Biochemist: The target is a bacterial OmpA-like domain-containing protein: MVIKEKIPEANIVLAGHTDSSGTEKYNDNLSLLRAKAVESYLKDKRGMPPDRIIVKGYGENAPIATNETKEGQARNRRVELLAAGKEGPAERLTP

The starting minibinder is: SPLRLRAIIRRRIRRGGRLFNVTTIVYRSDDGNFLIIVVVNVDDRFDAEITASDHYEGLRRALRI

Backbone model:
Amino acid sequence: MVIKEKIPEANIVLAGHTDSSGTEKYNDNLSLLRAKAVESYLKDKRGMPPDRIIVKGYGENAPIATNETKEGQARNRRVELLAAGKEGPAERLTP
Amino acid sequence: SPLRLRAIIRRRIRRGGRLFNVTTIVYRSDDGNFLIIVVVNVDDRFDAEITASDHYEGLRRALRI
């Protein structure tokens, strides 16, 4: 028996990113695969509806730091989840 | 109502011999709208076969689900 948990009314964007190592085409695919792996887990393990998740791979083309340093590259190697909506119980957003 | 920054939470999570930096940024408005951004950085490059469970644990802690 699969029990779907109630999900807050929210749109979710999963955005994958790489640093600039390797080719742009390789990184386009890697970033998308990373984001899709997270999407698959959320759908399979958490029962999230498929149409509430937008998946994008940005490759190396949306850096948030310089790719000229190891520290900047590490910041660019990331997956972002963005969730927006309106919360009923406010305490569920506080740590 | 405008969204206002309410919290920035930074955590370091060790899983599967890898170190992950997780940053959660929370915006909320006075009328209950919210935007949550979770950024997971990996200290080293990994292939697409690193499972969603590694990313999920960071997301779960940040979203408290």

Structural biologist: All structures and effects of sequence changes here are inferred from computer predictions, not measured.

Biochemist: Does I36L/D43E/F46D weaken or strengthen the binder's grip?

Structural biologist: It is predicted to weaken it. In the parent sequence, Ile36 on the third strand pairs backbone to backbone with target Ala83, loop residue Asp43 hydrogen-bonds through its backbone to target Arg77, and helical Phe46 grazes target Arg34. The mutant has no reliable placement, and no single change can be blamed.

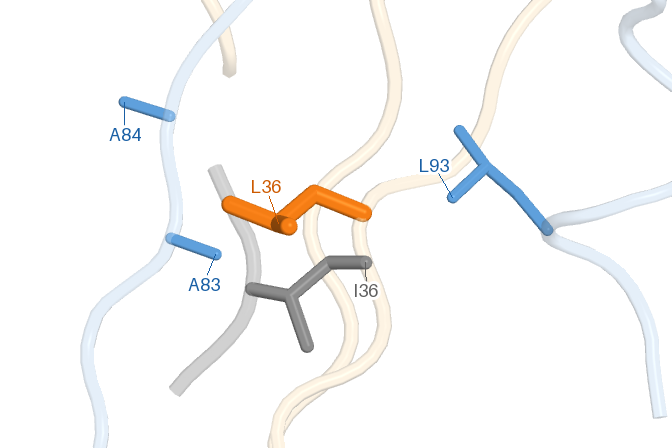
I36L overlaid on the parent pose near Ala83, Ala84 and Leu93, with the old side chain gray, the new orange and target residues blue. These views use one predicted model apiece and draw its polar contacts as dashes; some don't hold up in repeat predictions, and the text doesn't count them.

Biochemist: Is V38S likely to make the binder stickier?

Structural biologist: No, likely less sticky. Val38 pairs with target Leu81, whereas the mutant docks uncertainly. Serine keeps the same backbone groups but favors strands less, which may loosen the pairing.

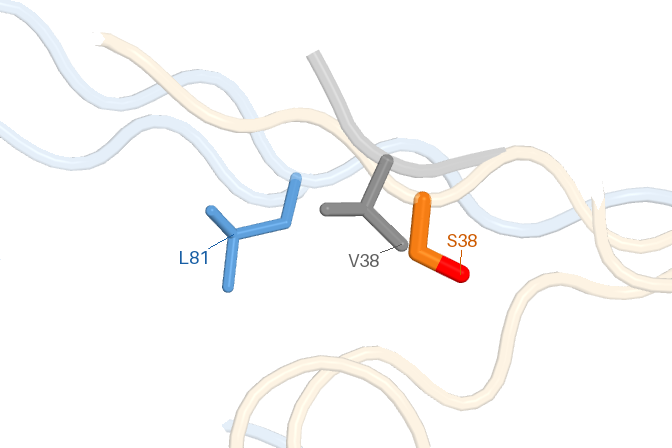
V38S overlaid on the parent pose beside target Leu81.

Biochemist: Characterise the binding outcome of D31Y/N33L/I36E.

Structural biologist: Impaired binding is predicted, without a dependable pose. Loop residue Asp31 and strand residue Asn33 had brushed target Lys86. Glu36 may bring an unwelcome charge near target Ala83, but its effect isn't isolated.

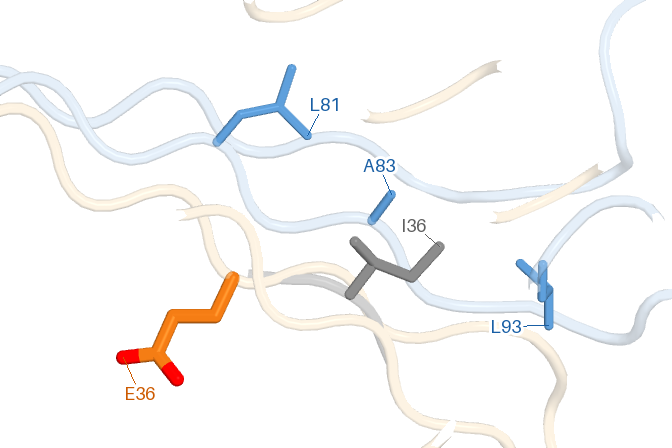
I36E overlaid on the parent pose near target Leu81, Ala83 and Leu93.

Biochemist: Does G32A damage the interface?

Structural biologist: Yes, binding likely suffers. Gly32 starts the third strand and shares a backbone hydrogen bond with target Glu87; the mutant finds no convincing position. Perhaps this spot needs a backbone shape that glycine adopts more easily.

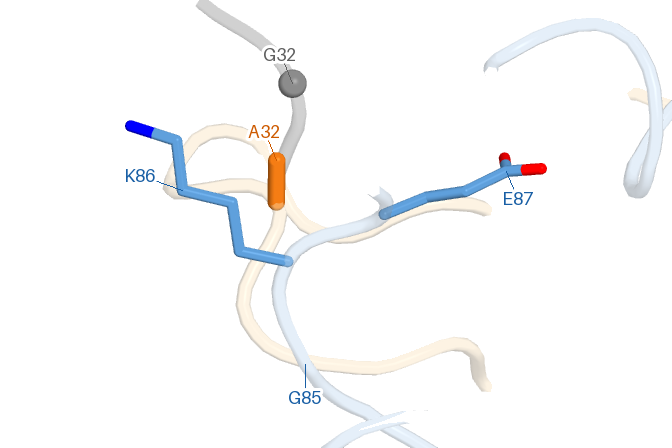
G32A overlaid on the parent pose near target Gly85, Lys86 and Glu87.

Biochemist: Is binding impaired by D31E/V39S/A48G?

Structural biologist: Not at all; predicted binding is greatly enhanced, and this becomes the parent sequence. Glu31 skims target Lys86, as aspartate did. Val39 rested against target Arg78, while the smaller Ser39 lightly touches Arg78, Val79 and Glu80. Neither residue at helix position 48 makes steady contact. The pose shifts, but these contacts don't explain the gain or single out a change.

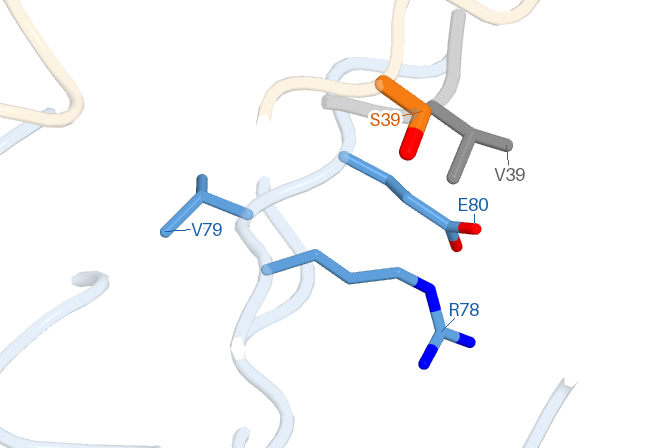
V39S beside target Arg78, Val79 and Glu80.

Biochemist: Does N33G weaken or strengthen the grip?

Structural biologist: It weakens the modelled grip. Asn33 now lies against target Lys86, whereas glycine only grazes Gly85 and Lys86 in a shifted pose. Removing the side chain probably costs that packing.

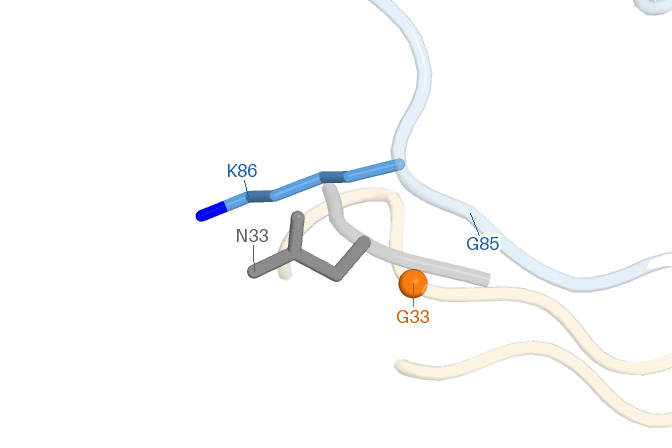
N33G near target Gly85 and Lys86.

Biochemist: Is F34L likely to make the binder stickier?

Structural biologist: No, likely far less sticky. Phe34, on the pairing strand, nestles against target Lys6, Ala10 and Ala83 through Glu87, with a backbone hydrogen bond to Gly85. Leucine yields no trustworthy pose, suggesting that being hydrophobic cannot substitute for the broad, flat ring.

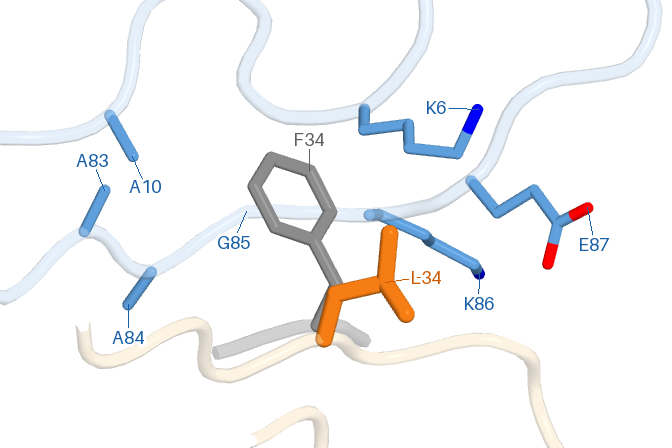
F34L among target Lys6, Ala10 and Ala83 through Glu87.

Biochemist: Characterise the outcome of F34H.

Structural biologist: Severely impaired binding is expected, and the docking becomes uncertain. Histidine has a ring, but it may be too small and polar to replace phenylalanine against the target's alanines and Gly85.

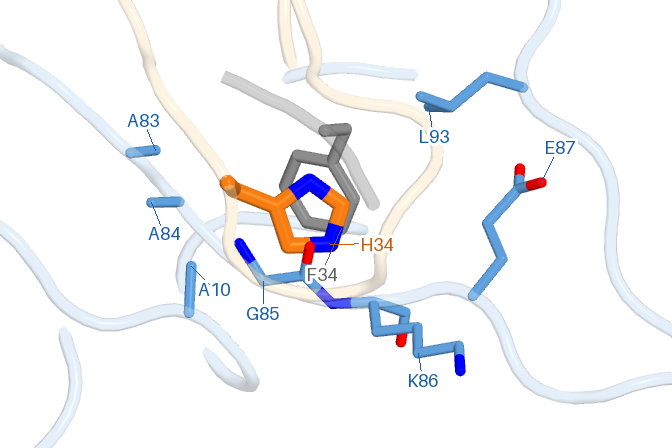
F34H overlaid on the parent pose near target Ala10 and Ala83 through Glu87.

Biochemist: Does L35E damage the interface?

Structural biologist: Yes, binding likely suffers badly. Strand residue Leu35 leans on target Leu82, and the mutant cannot be placed reliably. A carboxylate is presumably a poor partner for that hydrophobic side chain.

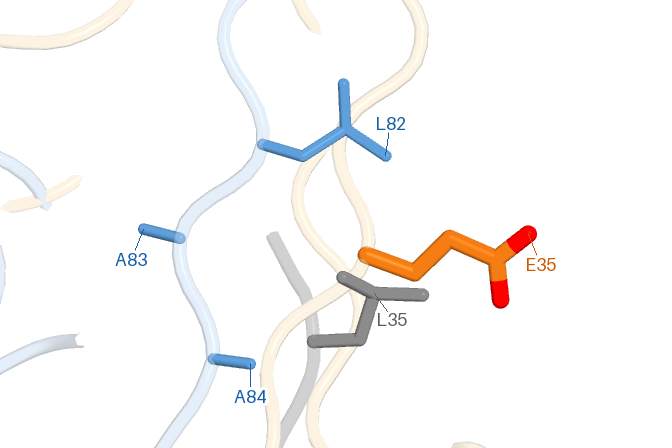
L35E overlaid on the parent pose near target Leu82, Ala83 and Ala84.

Biochemist: Is binding impaired by N33R?

Structural biologist: Yes, heavily, in the prediction. Asparagine's contact with target Lys86 gives way to an unsettled pose. Arginine may repel the lysine or crowd it; taken with glycine, this suggests a modest, neutral side chain suits the position.

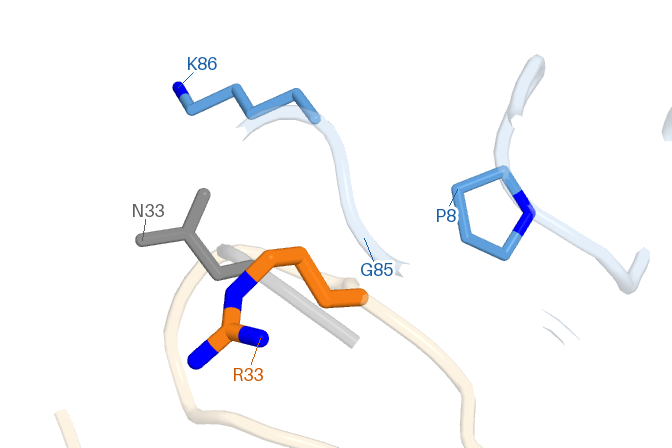
N33R near target Pro8, Gly85 and Lys86.

Biochemist: Does F34S weaken or strengthen the grip?

Structural biologist: It sharply weakens the predicted grip, leaving no credible placement. Small, polar serine probably cannot cover the target patch around Ala10 and Gly85 that phenylalanine fills.

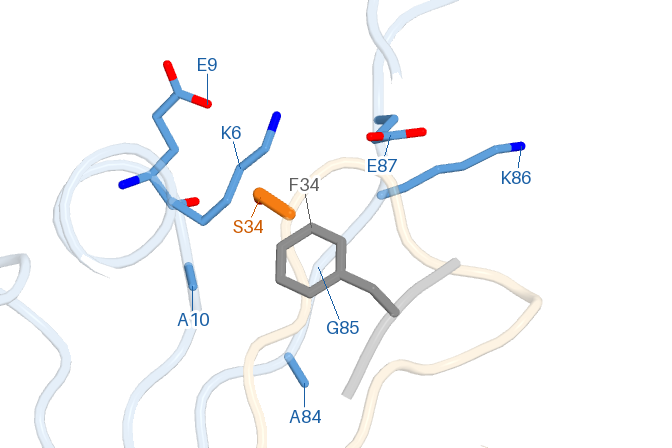
F34S overlaid on the parent pose near target Lys6, Ala10 and Ala84 through Glu87.

Biochemist: Is F34Y/R45K/L63G likely to make the binder stickier?

Structural biologist: No, likely less sticky. Tyr34 keeps the bond to target Gly85 and packing along Ala84 through Glu87, but loses Lys6, Ala10 and Ala83. Gly63, late in the helix, gives up leucine's contact with target Ile7, and loop position 45 has no steady partner either way. As the pose shifts, binder Asp43 gains a salt bridge to target Arg77, while binder His55 stops packing against target Val79. A six-membered ring may preserve docking, but the loss can't be assigned to one change.

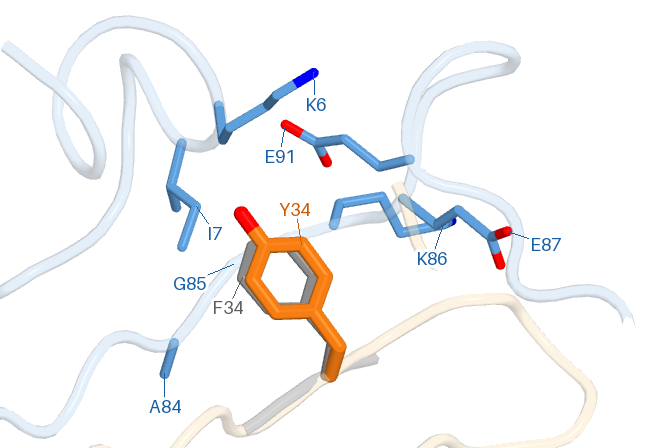
F34Y near target Lys6, Ile7 and Ala84 through Glu87.

Biochemist: Characterise the outcome of L63T.

Structural biologist: Greatly improved binding is predicted, so this is the new parent sequence. Leu63 met target Ile7; Thr63 meets Lys6 in a shifted pose. A shorter, partly polar side chain may let the helix settle better, though the contact swap alone doesn't explain so large a gain.

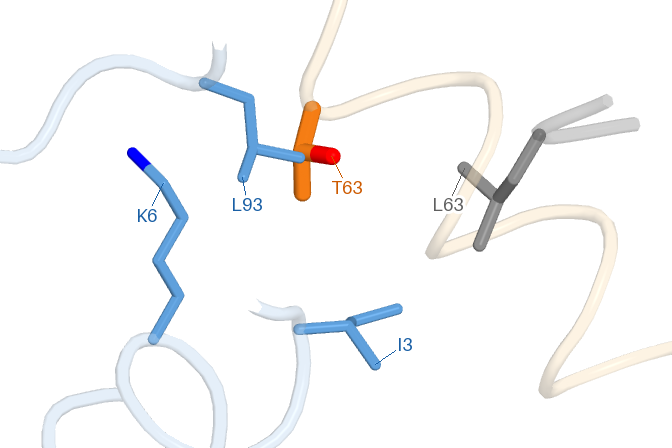
L63T near target Ile3, Lys6 and Leu93, with the previous binder overlaid on the new pose.

Biochemist: Does G48A damage the interface?

Structural biologist: No, it likely benefits binding, and the restored alanine stays in the parent sequence. Gly48 only brushed target Ala37, whereas Ala48 sits against Arg34. Binder Asp43 also gains a salt bridge to target Arg77, though binder Val42 stops packing there. The methyl group plausibly adds contact and steadies the helix, so glycine may not have contributed to the earlier triple mutant's gain.

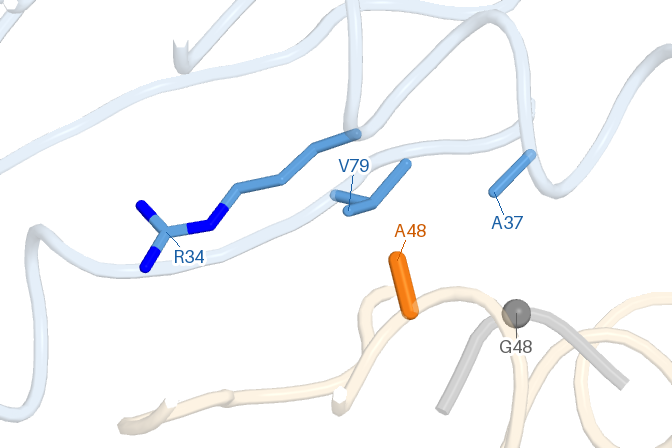
G48A near target Arg34, Ala37 and Val79.

Biochemist: Is binding impaired by D30N/F34L/V40P?

Structural biologist: Yes, the prediction is much worse, with no clear docking. Loop residue Asp30 only skimmed target Arg92, but strand residue Val40 paired with target Val79, and proline lacks a backbone hydrogen to donate. F34L was already costly alone, so proline's share is unknown.

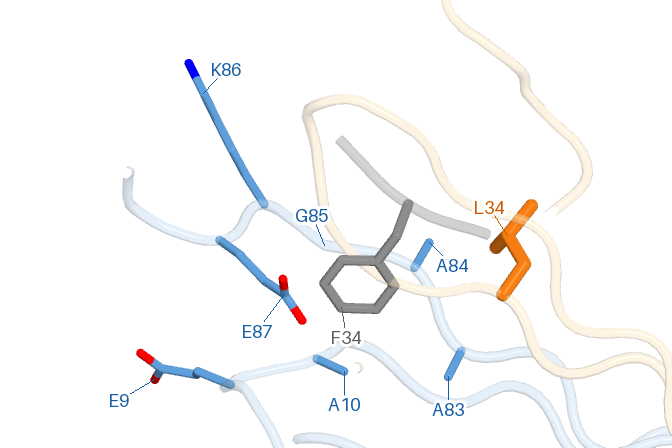
F34L overlaid on the parent pose near target Glu9, Ala10 and Ala83 through Glu87.

Biochemist: Does F34K weaken or strengthen the grip?

Structural biologist: It greatly weakens the computed grip, and the placement is again doubtful. Flexible, charged lysine probably cannot reproduce the ring's packing against target Ala10 and Ala83 through Glu87.

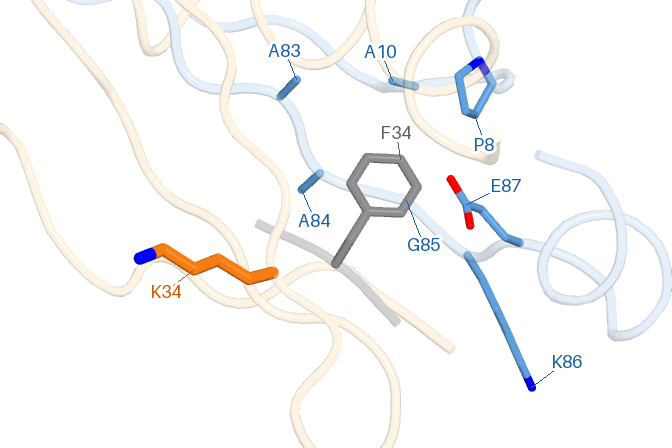
F34K overlaid on the parent pose near target Pro8, Ala10 and Ala83 through Glu87.

Biochemist: Which design comes out best?

Structural biologist: The one carrying D31E/V39S/L63T, with position 48 back to alanine. Its modelled interface is confident and far better than the start's: SPLRLRAIIRRRIRRGGRLFNVTTIVYRSDEGNFLIIVSVNVDDRFDAEITASDHYEGLRRATRI

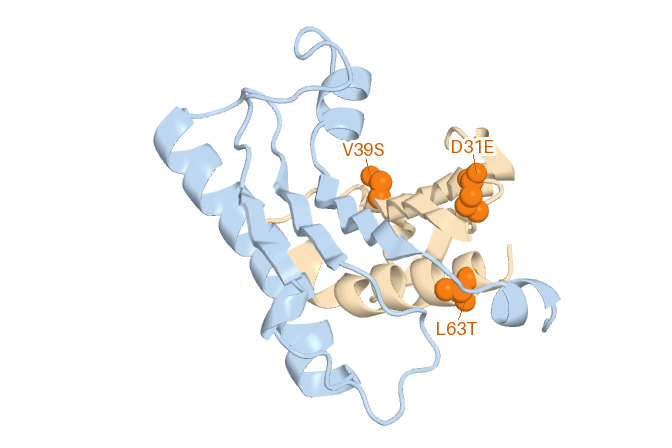
The final complex, with the target pale blue, the binder pale orange and side chains differing from the start as orange spheres.

Biochemist: What does this target want from a binder?

Structural biologist: The predictions favor a strand that pairs with the target's own, through binder Gly32, Phe34, Ile36, Val38, Val40 and Val42, running from target Glu87 back to Arg77. Along it they prefer glycine at 32, compact, neutral asparagine at 33, phenylalanine's large nonpolar ring at 34, hydrophobic leucine at 35 and strand-forming valine at 38. Binder Asn41 hydrogen-bonds to the target backbone, while binder Arg28 and Asp43 form salt bridges with target Glu87 and Arg77.

The binder's helix supplies a second surface, with small Ala48 on target Arg34, His55 against Val38 and Val79 through Leu81, and Tyr56 against Tyr41, Leu42 and Arg46. Threonine is favored over leucine at 63, finally resting on target Ile7. Glu31 and Ser39 helped only as part of a group.

The predictions argue against smaller rings or nonaromatic residues at 34, glycine or arginine at 33, an acid at 35, alanine at 32, serine at 38 and glycine at 48. Proline in the paired strand is suspect too, though it was never tried alone.